# A nanobody against a Pontibacter lipid-binding hydrolase

The target was a lipid-binding hydrolase from Pontibacter.

Target sequence: MKLKYTLLLTLFLSLGFLTSCDDDDEEEIAYTATYPISGDWSVTFSIETAPGQFEPLVEHTEVLIYNTAANVPTEVWIDDEGHFWDFKVRTPININNLTFGGENLENMSYNSQVTVTDGQVFLNAVEVNNIMRDSIYFRVSFSDDEEPFGTIYHVYGHRSTGFE

Starting nanobody, numbered sequentially rather than by an antibody scheme: EVQLQESGGGLVQAGGSLRLSCAASGSIFSYFVMGWYRQAPGKQREVVAVIDILGEPYYVDSVKGRFTISRDNAKNTVYLQMNSLKPEDTAVYYCNVDYEFTVDDLEWGKGTLVTVSS

Folding the sequences together gives this model.
């Protein structure tokens, strides 16, 4: 029936409960149970080479965080889409304080374990192109890493809006 | 472009205290790491203290227990409370910040001189 290209403008509404106090002109967006931890994140993977000194390994790459099929506020998928290590892990979250992490999580991409620690989302924490955006931080380590074993990778970035 | 402005240095007697502050300008309000560094005459610049975006601090052993680093992300500002100062703390103190992709382009500021007299 529809033959047209529909340019869907997906609006990011203000955080949390959709700013439900402002109802007339606002497009209603259905959030997953895992928002605002879920999202498409533009991040840098880095390594600490000396105390307080970090070197980027992969810059401006994407990490996807999204609800599991259960769509519950207690877990997400974290998926680097193969841009760094090729990991996808089911990760515990706390939606009330926007934290996430777990030890020895099963990697769904191949047989290995992934540890995510100190995961945190910060709302409206950075300005990118004159727009305030959420930022994200976590540490990650891999059971199949090489020497030196036990390397902690630091991941920091901001929410990508893409075309919305 | 990020610009760094250190302040709070001065001349102080041994055992005294100073509070340094550093405001970082620019469009990034939540730096990944913020830190304090110092350089005594004829020596290489060394890390003094760093604090990550979660507020977790690191201190070199020579200042642990005497110095306290803190950050105010809303103001892009890092602080160094320096207590029980010793003559060996005499140096020019610099701040710096690390964020996801521009660290290598940051130039050090002028710093703030701390002189601790006997």
């Amino acid at each position: 029936m529809k033959l047209k290209y529909t340019l869907l403008l997906t609006l990011f509404l203000s955080l949390g409960f959709l700013t439900s106090c402002d109802d007339d002109d606002e497009e209603e967006i259905a959030y997953t149970a895992t928002y605002p931890i879920s999202g498409d994140w533009s991040v840098t993977f880095s390594i600490e080479t000396a105390p307080g000194q970090f070197e980027p390994l992969v810059e401006h790459t994407e990490v996807l965080i999204y609800n599991t099929a259960a769509n519950v506020p207690t877990e997400v998928w974290i998926d680097d889409e193969g841009h760094f290590w090729d990991f996808k892990v089911r990760t515990p979250i706390n939606i009330n304080n926007l934290t996430f992490g777990g030890e020895n999580l099963e990697n769904m991409s191949y047989n290995s374990q992934v540890t995510v620690t100190d995961g945190q989302v910060f709302l409206n924490a950075v300005e990118v192109n004159n727009i305030m955006r959420d930022s994200i931080y976590f540490r990650v380590s891999f059971s199949d890493d090489e020497e030196p074993f036990g390397t902690i990778y630091h991941v920091y970035g901001h929410r990508s809006t893409g075309f919305e | 472009e990020v610009q760094l402005q250190e302040s709070g240095g001065g001349l102080v007697q041994a055992g005294g205290s100073l509070r340094l502050s550093c405001a970082a300008s620019g469009s990034i309000f939540s730096y990944f790491v913020m830190g304090w560094y110092r350089q005594a005459p004829g020596k290489q610049r060394e890390v003094v203290a760093v604090i990550d975006i979660l507020g977790e601090p690191y201190y070199v052993d020579s200042v642990k227990g005497r110095f306290t680093i803190s950050r105010d992300n809303a103001k892009n500002t890092v602080y160094l409370q320096m207590n029980s100062l010793k003559p060996e703390d005499t140096a020019v103190y610099y701040c710096n910040v690390d964020y996801e992709f521009t660290v290598d382009d940051l130039e050090w500021g002028k710093g703030t001189l701390v002189t601790v007299s006997s």

All structures and binding outcomes here were computed, and none was measured in an experiment.

## CDR1 and the neighbouring loops

The first mutant combined S30V in CDR1 with V103K in CDR3, and the modelled interaction got stronger. Val30 kept the serine's backbone hydrogen bonds to target Ala125 and Tyr156, and traded a side-chain hydrogen bond for packing against target Phe122. Nearby, binder Ile28 reached target Val126, and binder Phe29 gained a backbone bond to Ala125, although binder Leu54 left target Gln120. Lys103 lay against target Pro56, where the valine had found no lasting partner. Either swap could have contributed, and both entered the parent sequence, the running best.

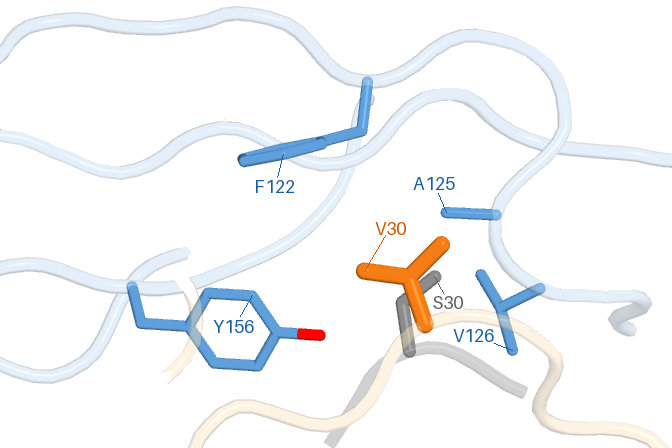
S30V with target Phe122, Ala125, Val126 and Tyr156; close-ups show the old side chain gray, the new one orange and target residues blue. In every panel, a dashed line is a polar contact in that particular model; the text counts only contacts that most of the models share.

Pairing F29S with Y58D gave a far poorer predicted binder. In the parent sequence, Phe29 had rested on target Ala125 and Met132, and Tyr58 of CDR2 on target Pro51. Replacing two rings with small polar groups plausibly removed useful packing, but the mutant could not be placed reliably on the target, so its contacts were unknown.

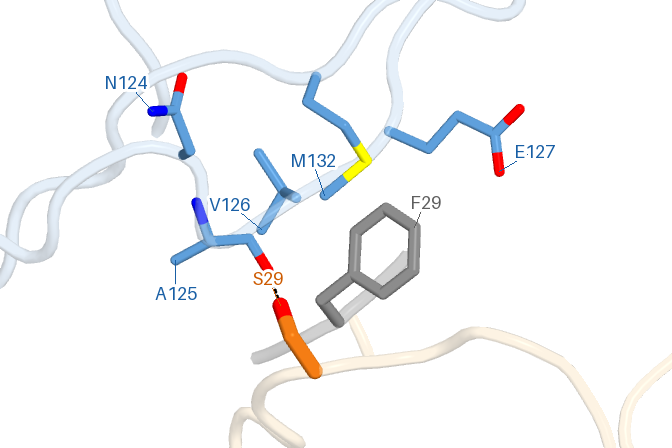
F29S beside target Asn124, Ala125, Val126, Glu127 and Met132.

Y58D was then combined with L54V, and this mutant ranked far lower than the parent sequence. Binder Leu54 had reached target Asp118 and Tyr137, which a shorter valine might not manage. Again no dependable complex emerged. The shared Y58D was a natural suspect, since aspartate cannot cover a proline as tyrosine can, but it was never tested alone.

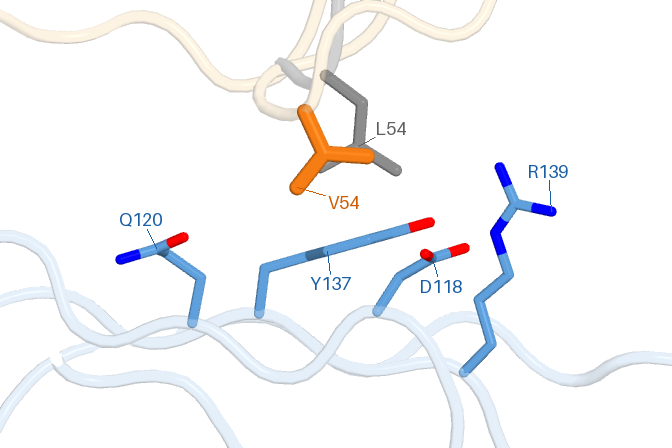
L54V near target Asp118, Gln120, Tyr137 and Arg139.

The swaps F32Y and Y99F were together predicted to be severely damaging. Binder Phe32 had sat among target Phe54, Tyr137 and Tyr156, whereas Tyr99 of CDR3 had only grazed Tyr156. An extra hydroxyl might have fitted badly in that aromatic cluster, though with two changes and no trustworthy pose the cause stayed open.

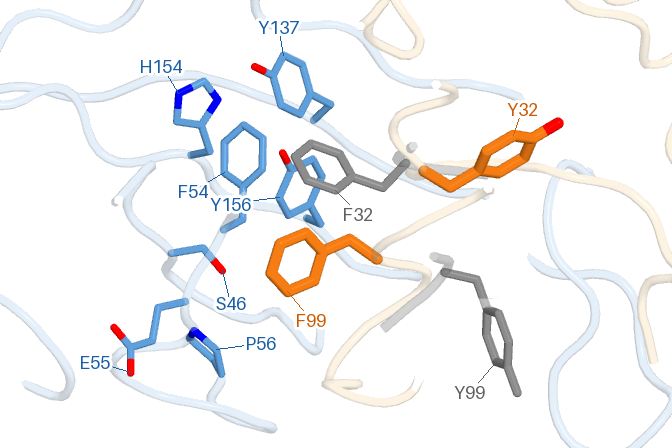
F32Y and Y99F with target residues including Phe54, Tyr137, His154 and Tyr156.

## Around target Phe122 and Tyr156

With V30S, which restored the starting serine, the modelled interaction got weaker. Ser30 held only its backbone bond to target Tyr156, losing Phe122 and Ala125. Binder Ser27 also lost a backbone bond to target Glu127, and binder Ile28 left target Val126. Because Lys103 was still present, this mutant isolated the value of Val30, whose packing probably steadied CDR1 along the target strand. The valine stayed.

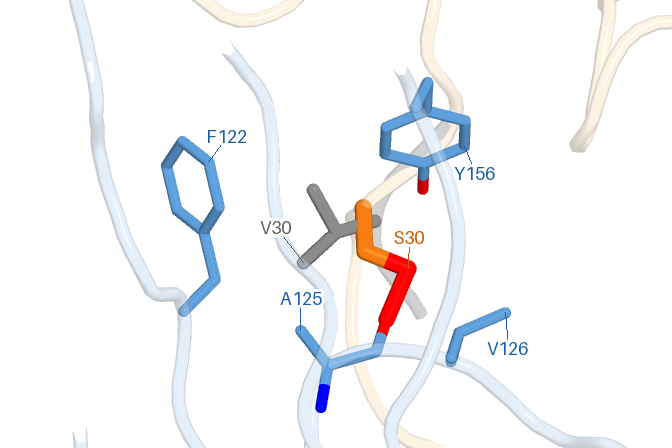
V30S facing target Phe122, Ala125, Val126 and Tyr156.

I53V removed one carbon from a CDR2 side chain, and the modelled interface improved. Val53 touched the same target rings as the isoleucine, those of Phe122, Tyr137 and Tyr156. The visible gain lay elsewhere, as binder Tyr99 now settled against target Val126 and Tyr156. Perhaps the smaller residue let the loops seat more closely. The swap joined the parent sequence.

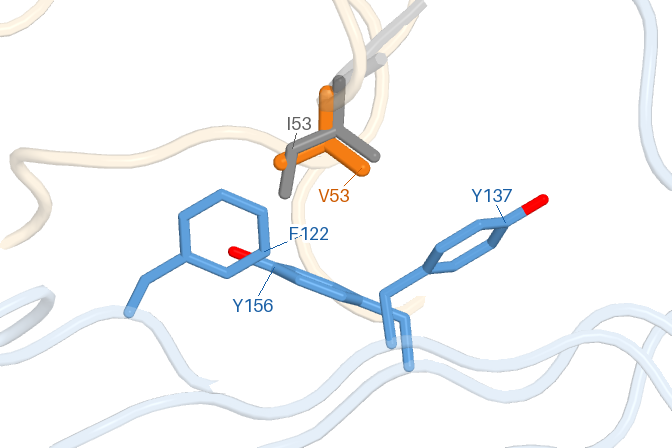
I53V against target Phe122, Tyr137 and Tyr156.

A mutant carrying Y31I and Y99F ranked far lower and was dropped. Binder Tyr31 had brushed target Tyr156, while Ile31 made no consistent contact. Phe99 lost target Val126 and scarcely met Tyr156. The nanobody shifted, and CDR1 gave up backbone bonds from Ser27 and Phe29 to the target strand, along with the packing of Ile28. Neither swap could be blamed separately.

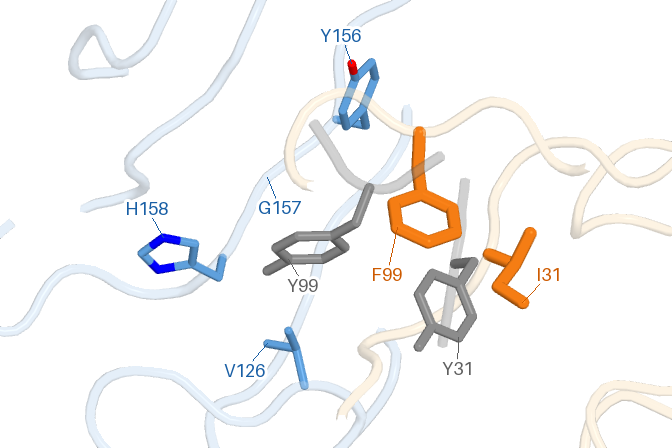
Y99F and Y31I near target Val126, Tyr156, Gly157 and His158.

V30G made a poorer predicted binder. Glycine preserved the backbone bonds to target Ala125 and Tyr156 but had no side chain to lay on Phe122 and Ala125, and binder Ser27 again lost its backbone bond to target Glu127. Main-chain bonding alone apparently could not match the valine, which was retained.

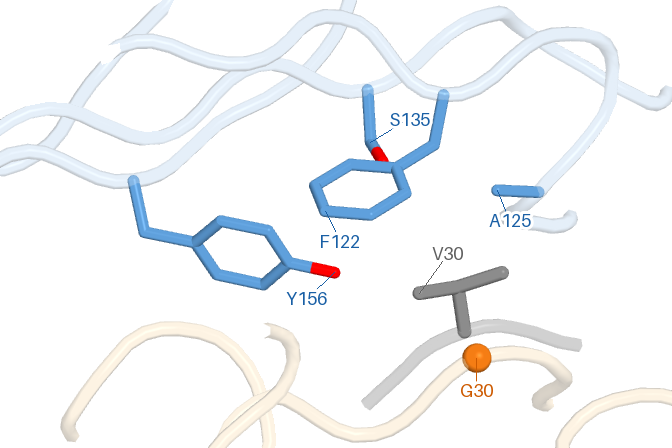
V30G with target Phe122, Ala125, Ser135 and Tyr156.

## The charged patch beside CDR2

The charge reversal E56R was predicted to be advantageous. Binder Glu56 had lacked a stable contact, whereas Arg56 formed a salt bridge with target Asp118 and a hydrogen bond to target Tyr137. It also came close to the like charge of target Arg139, whose salt bridge with binder Asp52 disappeared. Offering Asp118 a positive neighbour in place of a negative one seemingly outweighed those costs, and Arg56 was carried forward.

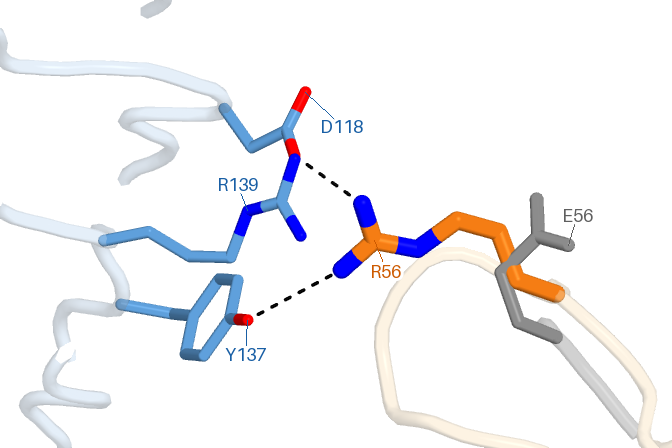
E56R among target Asp118, Tyr137 and Arg139.

## CDR1 and CDR3 across the target's strands

When V33Y and Y99R were introduced together, the modelled interface deteriorated sharply. Tyr33 kept the valine's contact with target Phe54 and added packing and a hydrogen bond at target Gly52, and the bridge from binder Asp52 to target Arg139 returned. Arg99, however, lost the tyrosine's hold on target Val126 and Tyr156, while binder Ser27 and Phe29 lost their backbone bonds. The new contacts apparently did not compensate, and the parent sequence stood.

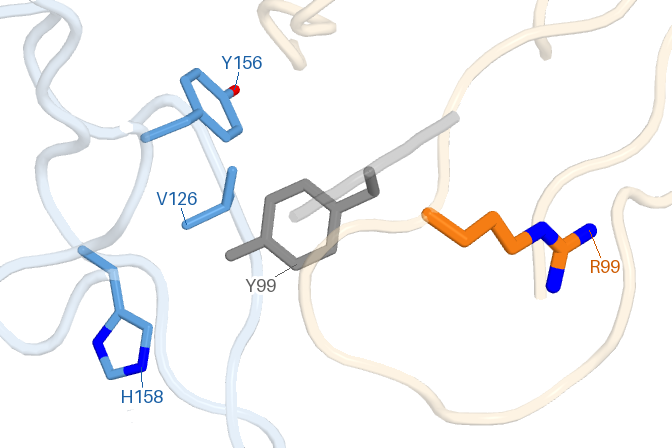
Y99R with target Val126, Tyr156 and His158.

V30S was tried again, now alongside Val53 and Arg56, and the modelled interaction got much weaker. The swap removed the side chain that had covered target Phe122 and Ala125, and this time no credible binding arrangement was found. The contacts did not explain why the penalty was larger in this background.

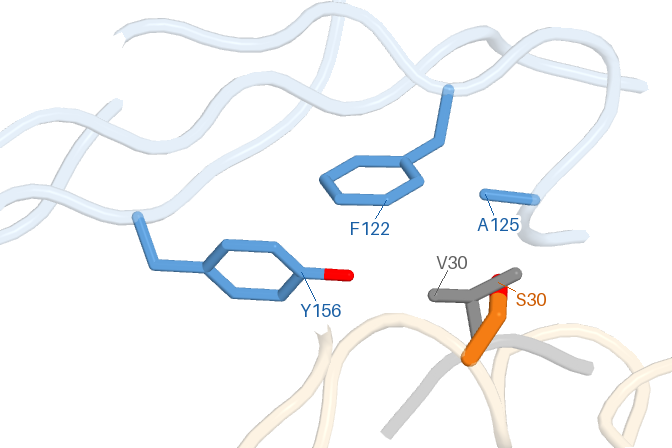
V30S laid onto the earlier design's pose, with target Phe122, Ala125 and Tyr156.

On its own, Y99H produced a far poorer predicted binder. His99 still lay against target Tyr156 and even made a backbone hydrogen bond to it, but no longer reached Val126. Further along CDR3, Glu100 lost target Gly157 and His158, and Phe101 lost target His154. This single swap showed that Tyr99 itself mattered in the model, possibly because its larger ring spanned two target residues and positioned the loop.

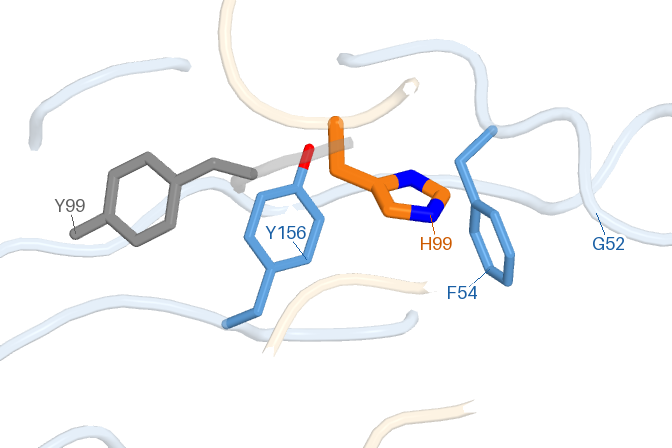
Y99H, with the old binder laid onto the new pose, and target Gly52, Phe54 and Tyr156.

The V33Q mutant ranked far below the parent sequence. Binder Val33 had leaned on target Phe54, and a flexible polar glutamine was probably a poor partner for that ring. Its predicted placement was too uncertain to confirm this.

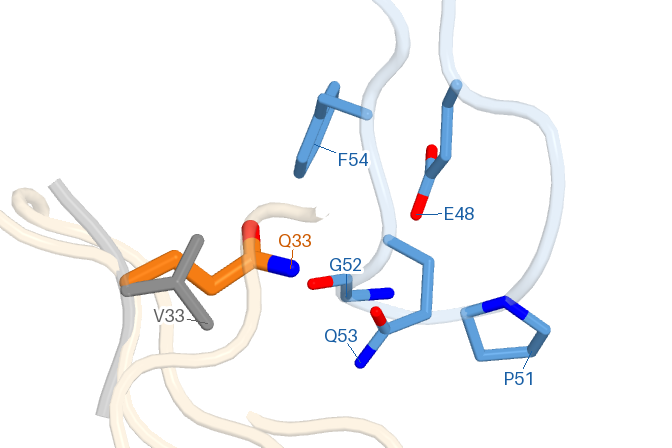
V33Q laid onto the earlier design's pose, near target Glu48, Pro51, Gly52, Gln53 and Phe54.

Combining F29Y with F101G yielded a better predicted binder. Tyr29 kept the phenylalanine's backbone bond to target Ala125 and its packing on Ala125 and Met132. Binder Phe101 had covered target Thr44, Ser46, Phe54 and His154 through Tyr156, whereas Gly101 only skimmed the surface, and binder Glu100 lost target Gly157 and His158. In exchange, binder Phe32 reached target His154, binder Thr102 met target Glu59, and binder Ser27 added a hydrogen bond to the backbone of target Glu127. Removing the ring may have let its neighbours settle, but the swaps were not separated. Both entered the parent sequence.

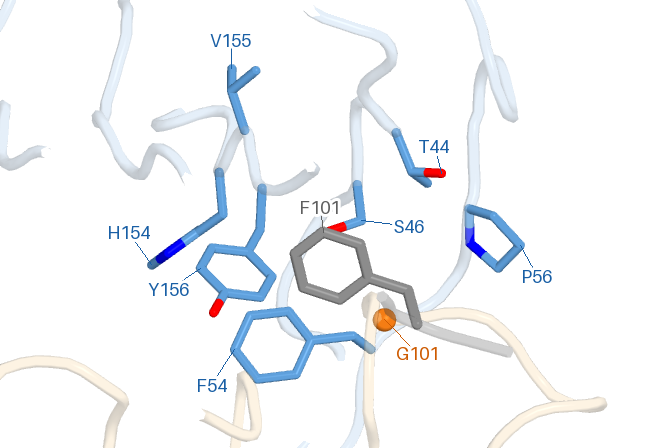
F101G over target Thr44, Ser46, Phe54, Pro56, His154, Val155 and Tyr156.

In this background, V30G was predicted to be damaging. Gly30 kept its backbone bonds and added one to target Ser135, while binder Tyr29, Tyr31 and Tyr58 picked up target Phe122, Val126 and Glu48, respectively. Yet the valine's packing was gone, and binder Ser27 came away from target Glu127 entirely, again suggesting that Val30 held this stretch of CDR1 in place. The swap was not kept.

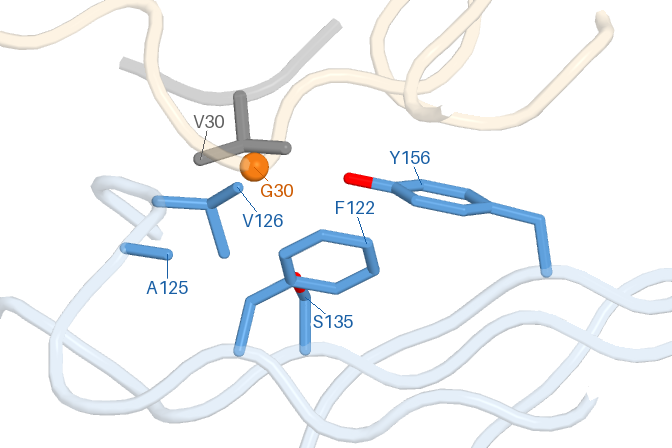
V30G beside target Phe122, Ala125, Val126, Ser135 and Tyr156.

## The interface as a whole

The best design carried F29Y, S30V, I53V, E56R, F101G and V103K. It ranked far higher than the starting nanobody, and its interface was predicted with confidence.

Final sequence: EVQLQESGGGLVQAGGSLRLSCAASGSIYVYFVMGWYRQAPGKQREVVAVIDVLGRPYYVDSVKGRFTISRDNAKNTVYLQMNSLKPEDTAVYYCNVDYEGTKDDLEWGKGTLVTVSS

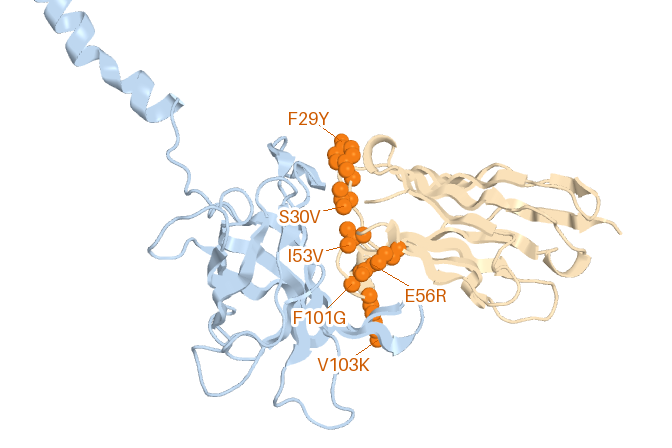
The final complex, with the target pale blue, the binder pale orange and side chains that differ from the start as orange spheres.

The predictions favored a CDR1 whose backbone bonded to the target strand at Ala125 and Glu127, through binder residues 27, 29 and 30. Position 29 carried an aromatic ring against target Met132. At position 30, a small branched hydrophobic side chain on target Phe122 was preferred, with valine consistently outranking serine and glycine.

The target's exposed Phe54, Phe122, Tyr137 and Tyr156 were best matched by nonpolar and aromatic binder residues: Phe32, compact valines at 33 and 53, Leu54 and Tyr99. Tyr99 was not among the final design's main contacts, yet every mutant that replaced it ranked far lower. At the margins, the models favored a positive residue at binder position 56 facing target Asp118, and retained binder Tyr58 on target Pro51.

The predictions argued against serine or glycine at binder position 30, glutamine at 33 and histidine at 99. Aspartate at 58, serine at 29 and tyrosine at 32 were also suspect, though seen only in double mutants. Bulk was not always needed, since valine outranked isoleucine at 53 and glycine was accommodated at 101 alongside Tyr29, but mutants that loosened CDR1 from the target strand ranked lower whatever they gained elsewhere.